A minibinder for a Psychrobacillus enzyme, mutation by mutation

The starting design is a 70-residue minibinder that lays its first strand alongside a strand of its target, a probable molybdenum cofactor guanylyltransferase from Psychrobacillus. All structures and binding effects here are computed, not measured in a laboratory.

Target sequence: MKTVGILLAGGMSRRFGSPKAFATWNNQFFYNLSYAALDRVCDDVIIITREELLPLFPKNLSLLIDDHRFSGDGPLAGIFTGMNNIKADQFVVLPCDMPFITSDELKRLMLYRSTGDIKAVKQGEIFHPLVSIWSGSLKEKIYQSLMSKNFSVMQFMSTVSTKWILADQISDNPASVFQNINKPL

Starting design: MDRVAALAFAFLRRVREVLGLRVLSLLLQSRISRSGRYLYVKIRATAEDRDGRERTVRAEYTLRLRRRRR

Backbone hydrogen bonds join the binder's Leu26, Leu28 and Ser30 to the target's Ile65, Leu63 and Leu61. Beside this seam, the binder's first helix rests on a target helix carrying Glu51 and Pro55. Each design below mutates the running best binder, initially this one.

What happens on changing leucine 27 to alanine, in the first strand?

Prediction: Binding is expected to be far weaker. Leu27 lies against the target's Ile46 and Leu64, and with alanine the binder has no reliable placement. A lone methyl group probably cannot cover this hydrophobic patch.

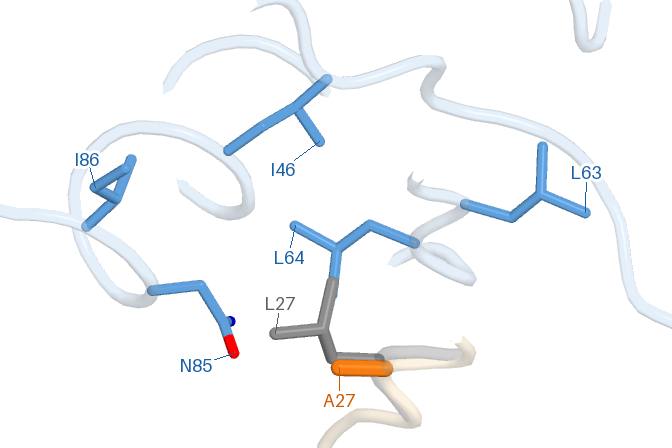
Leucine 27 (gray, old) to alanine (orange, new), with target residues in blue, including Ile46 and Leu64. Dashes in these pictures mark polar contacts in a single prediction; the discussion ignores those that don't recur across predictions.

How about arginine 16 to histidine, in the first helix?

Prediction: Predicted affinity decreases sharply. Arg16 forms a salt bridge with the target's Glu51, whereas the histidine design finds no convincing fit. Shorter and mostly uncharged, histidine is probably a poor partner for that glutamate.

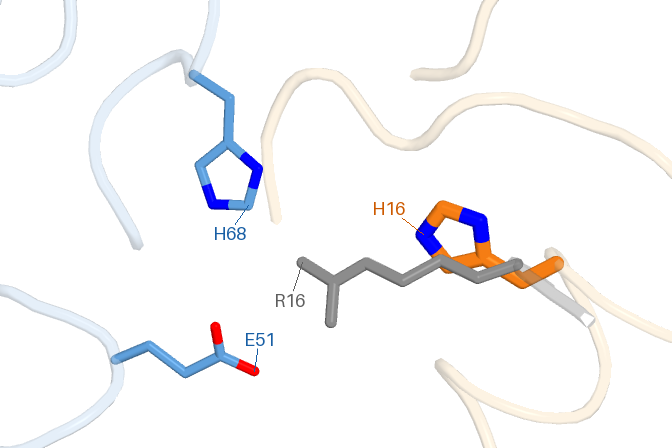
Arginine 16 to histidine, with the target's Glu51 and His68.

What does serine 25 to tyrosine do in the first strand?

Prediction: This is expected to hurt badly. Ser25 hydrogen bonds to the target's Asn85, and with tyrosine the binder's position becomes uncertain. The ring may be too large for the space.

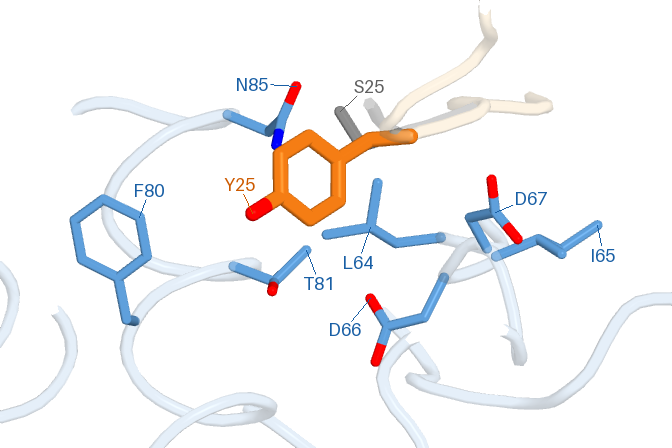
Serine 25 to tyrosine, with the target's Asp67, Thr81 and Asn85.

Does glutamate 54 to arginine, in the third strand, make a difference?

Prediction: Predicted binding is essentially unchanged, and glutamate stays. It only grazes the target's Arg69. Arginine brings like charges together there, but this fringe of the interface seems tolerant.

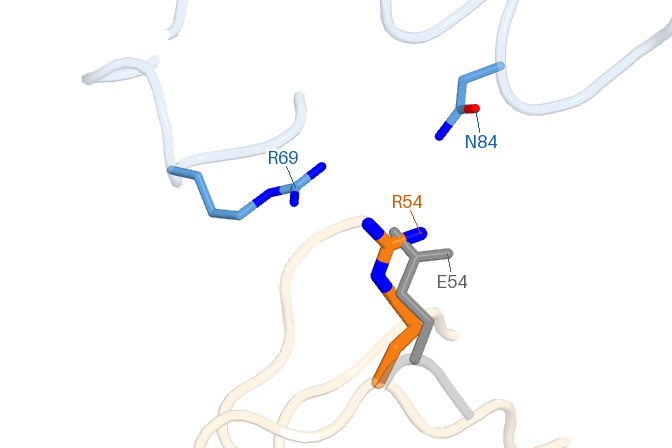
Glutamate 54 to arginine, with the target's Arg69 and Asn84.

What about leucine 24 to arginine, in the first strand?

Prediction: Predicted binding is improved, and this becomes the running best. Like leucine, arginine bonds backbone to backbone with the target's His68 and leans on Arg69, but it also rests against His68. That added contact may outweigh the repulsion from Arg69.

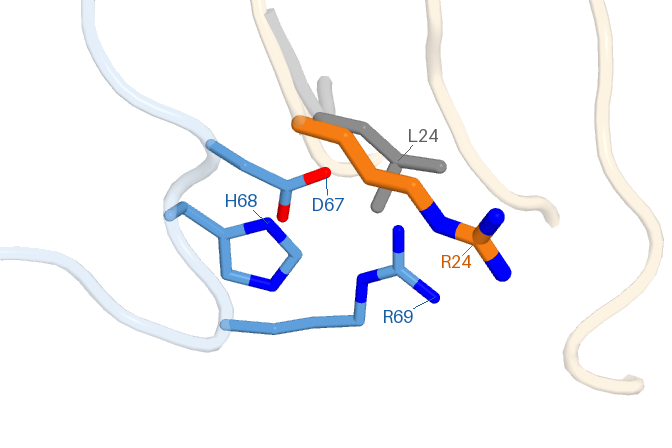
Leucine 24 to arginine, with the target's Asp67, His68 and Arg69.

How does serine 30 to phenylalanine fare, farther along that strand?

Prediction: Predicted binding is much weaker. Ser30 pairs with the backbone of the target's Asn60 and Leu61, and its hydroxyl also bonds to the Asn60 backbone. The mutant cannot be placed with confidence, plausibly because a bulky ring replaces that hydroxyl and crowds the seam.

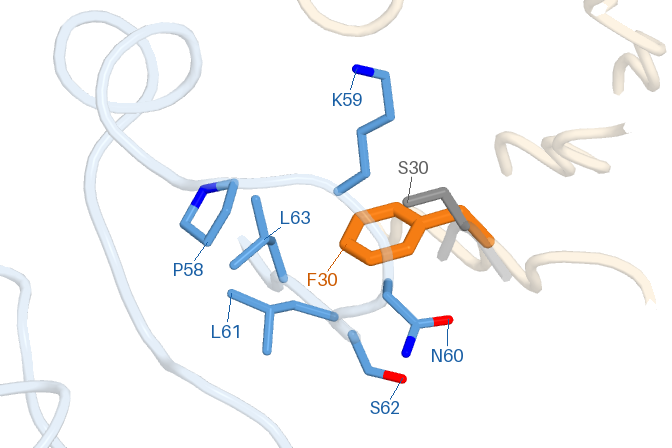
Serine 30 to phenylalanine, overlaid on the earlier pose, with the target's Asn60 and Leu61.

What comes of changing serine 25 to proline?

Prediction: Predicted binding is reduced. Proline touches the target's Asp67 but gives up the hydrogen bond to Asn85, and the binder's Leu28 loses contact with the target's Leu54. Together with the tyrosine result, this suggests a preference for a small polar residue.

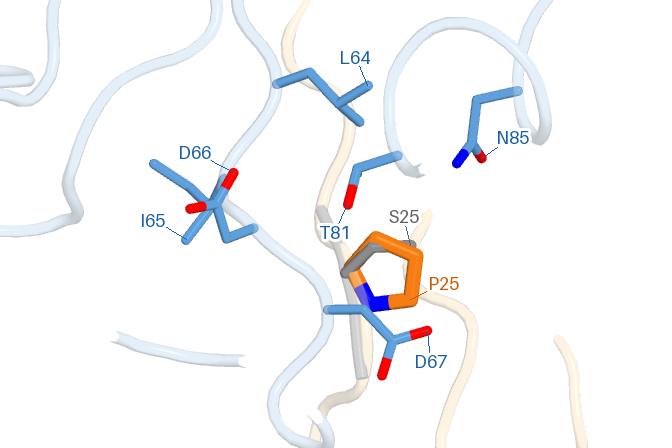
Serine 25 to proline, with the target's Asp67 and Asn85.

And leucine 39 to tryptophan, in the second strand?

Prediction: Predicted affinity decreases greatly. Either side chain meets the target's Lys59, but the binder's Leu65 now loses Lys59, and its Leu28 loses the target's Leu54. The larger ring may nudge the surrounding interface out of place.

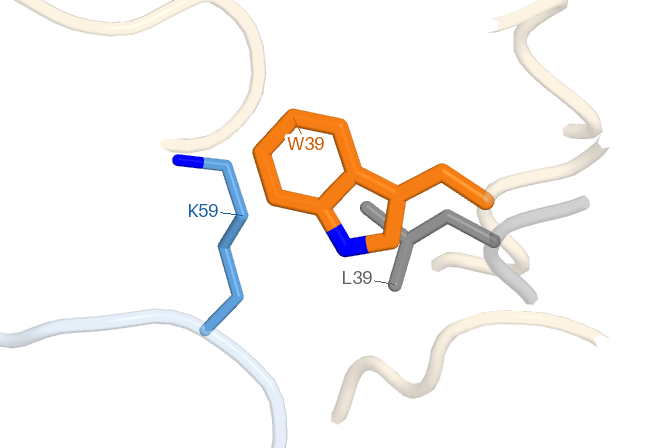
Leucine 39 to tryptophan, with the target's Lys59.

What follows from threonine 46 to arginine, also in the second strand?

Prediction: This is expected to help, and it joins the running best. Threonine hardly reaches the target's Asn85, while the longer arginine donates a hydrogen bond to the backbone of Asn84. That reach apparently compensates for a lost backbone bond between the binder's Ser30 and the target's Asn60.

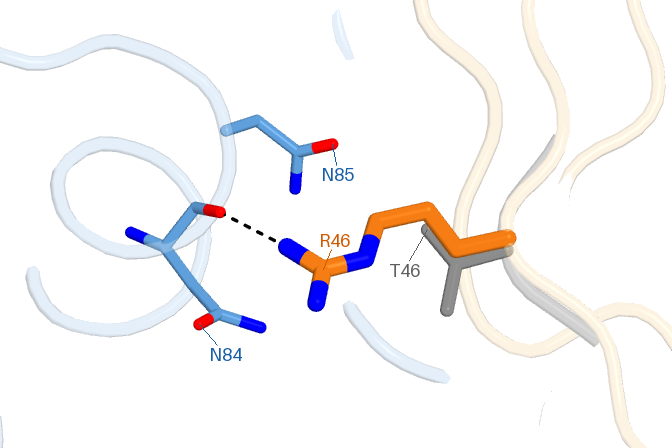
Threonine 46 to arginine, with the target's Asn84 and Asn85.

How does the design respond to changing serine 30 to tyrosine?

Prediction: Predicted binding is severely reduced. Serine's bonds to the target's Asn60 and Leu61 give way to an uncertain placement. As with phenylalanine, bulk is the likely problem, and tyrosine's hydroxyl probably sits too far out to substitute for serine's.

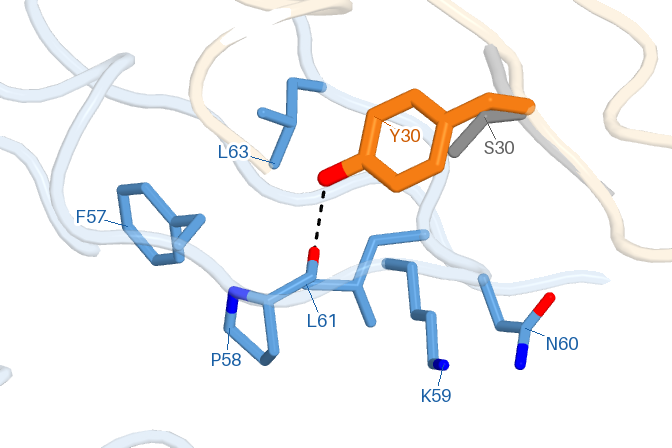
Serine 30 to tyrosine, with the target's Asn60 and Leu61.

What if we revert arginine 24 to leucine?

Prediction: Predicted binding is weaker, so arginine stays. The backbone bond to the target's His68 survives, but the packing against it goes, as does the bond from the binder's Val23 to His68. Although helix contacts also shift, this supports the idea that arginine helps through His68.

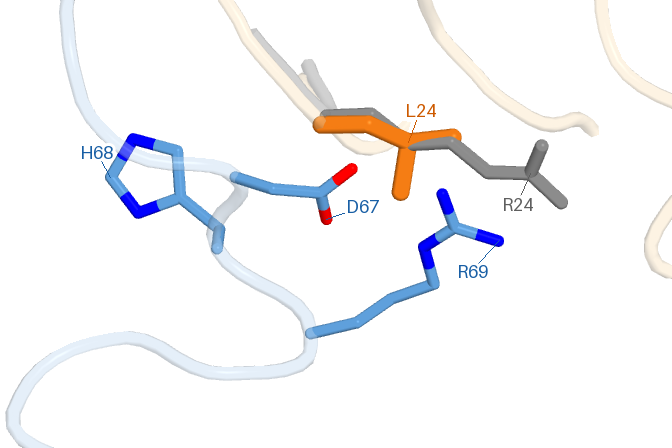
Arginine 24 to leucine, with the target's Asp67, His68 and Arg69.

What do arginine 22 to glutamate and serine 30 to threonine do together in the first strand?

Prediction: The pair is expected to hurt. Position 22 still touches and hydrogen bonds to the target's His68, and threonine keeps serine's bonds to Asn60 and Leu61. The binder's Met1 leaves the target's Pro58, but the contacts offer no clear explanation, and neither mutation can be singled out.

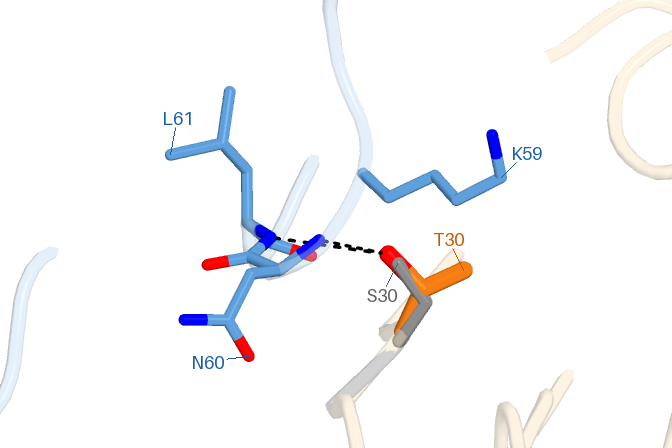
Serine 30 to threonine, with the target's Lys59, Asn60 and Leu61.

How about valine 23 to leucine with leucine 28 to histidine, on the same strand?

Prediction: Predicted affinity decreases steeply. Val23 bonds through its backbone to the target's His68, while Leu28 pairs with and lies against the target's Leu63. The double mutant has no dependable fit. Polar histidine may suit that hydrophobic spot poorly, though either mutation could be responsible.

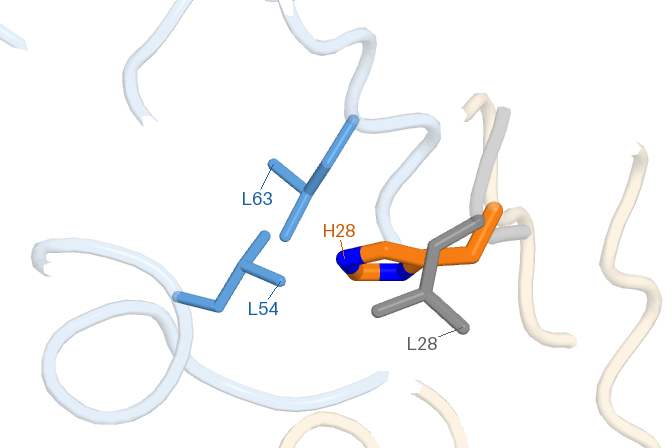
Leucine 28 to histidine, overlaid on the earlier pose, with the target's Leu54 and Leu63.

Does isoleucine 32 to valine, late in the first strand, matter?

Prediction: Predicted binding is about the same, and isoleucine stays. Valine keeps the packing and backbone bond with the target's Asn60 and also touches Lys59. Both side chains are branched and suit strands, which may make them interchangeable here.

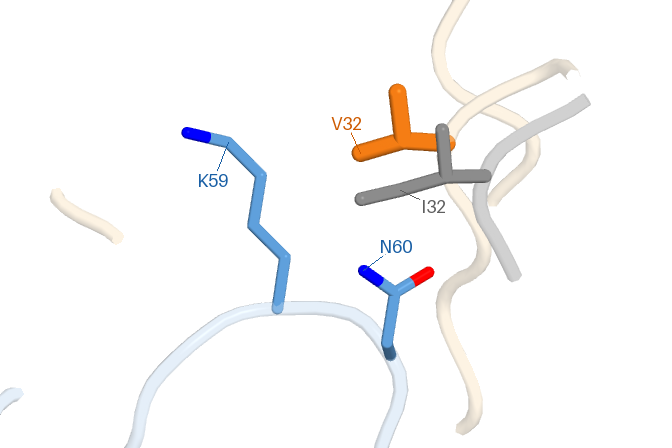
Isoleucine 32 to valine, with the target's Lys59 and Asn60.

What happens with arginine 3 to proline and phenylalanine 9 to tyrosine, both in the first helix?

Prediction: Predicted affinity increases, and both mutations enter the running best. Phe9 rested on the target's Pro55. Tyrosine keeps that contact, spreads onto Glu51 and Leu54, and uses its hydroxyl to bond to the Glu51 backbone. Arg3 had no lasting contact, and proline just brushes the target's Lys59. Nearby, the binder's Met1 lets go while its Asp2 gains a salt bridge with Lys59. Proline may reshape the start of the helix, so the credit cannot go to tyrosine alone.

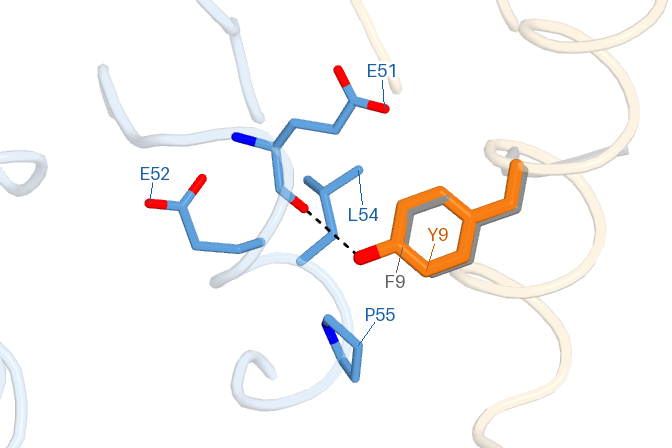
Phenylalanine 9 to tyrosine, with the target's Glu51, Leu54 and Pro55.

What is the effect of arginine 31 to tyrosine, in the first strand?

Prediction: Predicted binding is practically unchanged, and the running best stands. Both residues merely skim the target's Asn60, so this side chain probably contributes little.

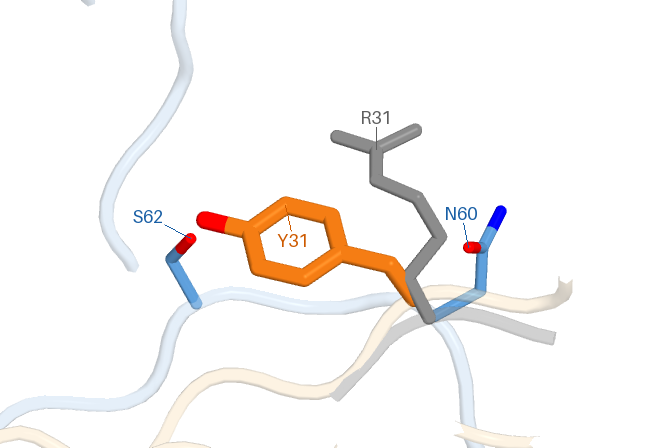
Arginine 31 to tyrosine, with the target's Asn60 and Ser62.

How does aspartate 2 to serine, in the opening loop, combine with leucine 12 to arginine, in the first helix?

Prediction: Predicted binding is far weaker. Arg12 keeps leucine's contact with the target's Glu51 and adds a salt bridge, but the binder's Arg16 loses its own. Ser2 cannot keep the salt bridge to the target's Lys59, and the binder's Tyr9 slips off the target's Leu54 and Pro55. The arginines may compete for one glutamate, though the two mutations' effects cannot be separated.

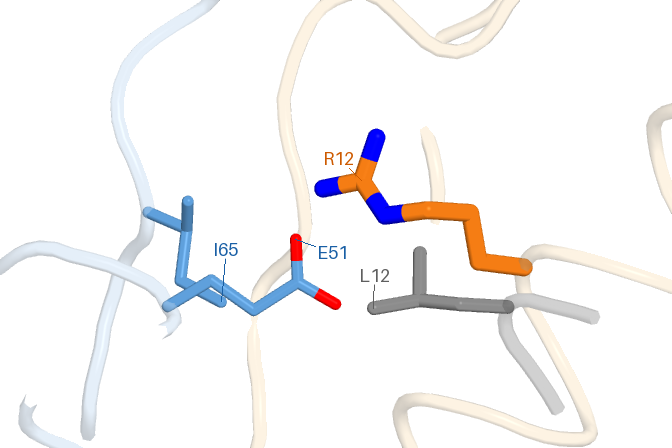
Leucine 12 to arginine, with the target's Glu51 and Ile65.

The best design overall carries arginine 3 to proline, phenylalanine 9 to tyrosine, leucine 24 to arginine and threonine 46 to arginine. Its modelled interface is confident, and its predicted binding is far stronger than the starting design's.

Final design: MDPVAALAYAFLRRVREVLGLRVRSLLLQSRISRSGRYLYVKIRARAEDRDGRERTVRAEYTLRLRRRRR

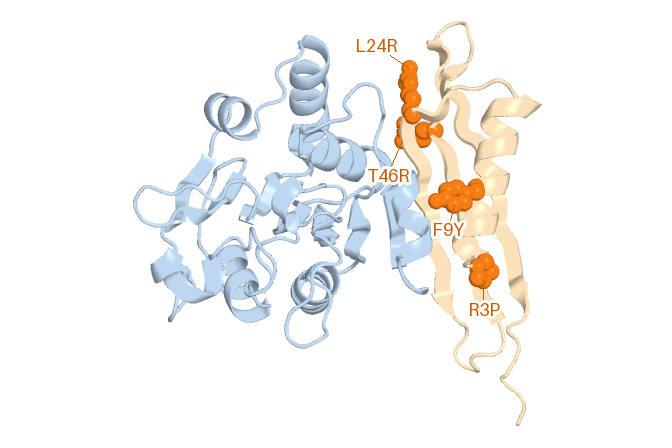
The final complex, with the target pale blue, the binder pale orange and the mutated side chains as orange spheres.

For this target, the predictions favor a binder strand paired along the target's Asn60 to Ile65. On that strand, they favor small, polar serines at 25 and 30, and hydrophobic leucines at 27 and probably 28, against the target's Leu64 and Leu63. Long arginines suit binder positions 24 and 46: in the final model, the former lies against the target's Arg69 and now pairs with the backbone of Asp67, while the latter reaches the backbone of Asn84.

Around the helix, the favored arrangement has the binder's Arg16 bridging to the target's Glu51, and its Asp2 to the target's Lys59. The binder's Tyr9, tested only alongside Pro3, covers the target's Glu51, Leu54 and Pro55. Binder positions 31, 32 and 54 tolerate the substitutions tried. The predictions argue against aromatic rings at 25 or 30, proline at 25, tryptophan at 39, trimming Leu27 to alanine, and changes that cost Arg16 its salt bridge.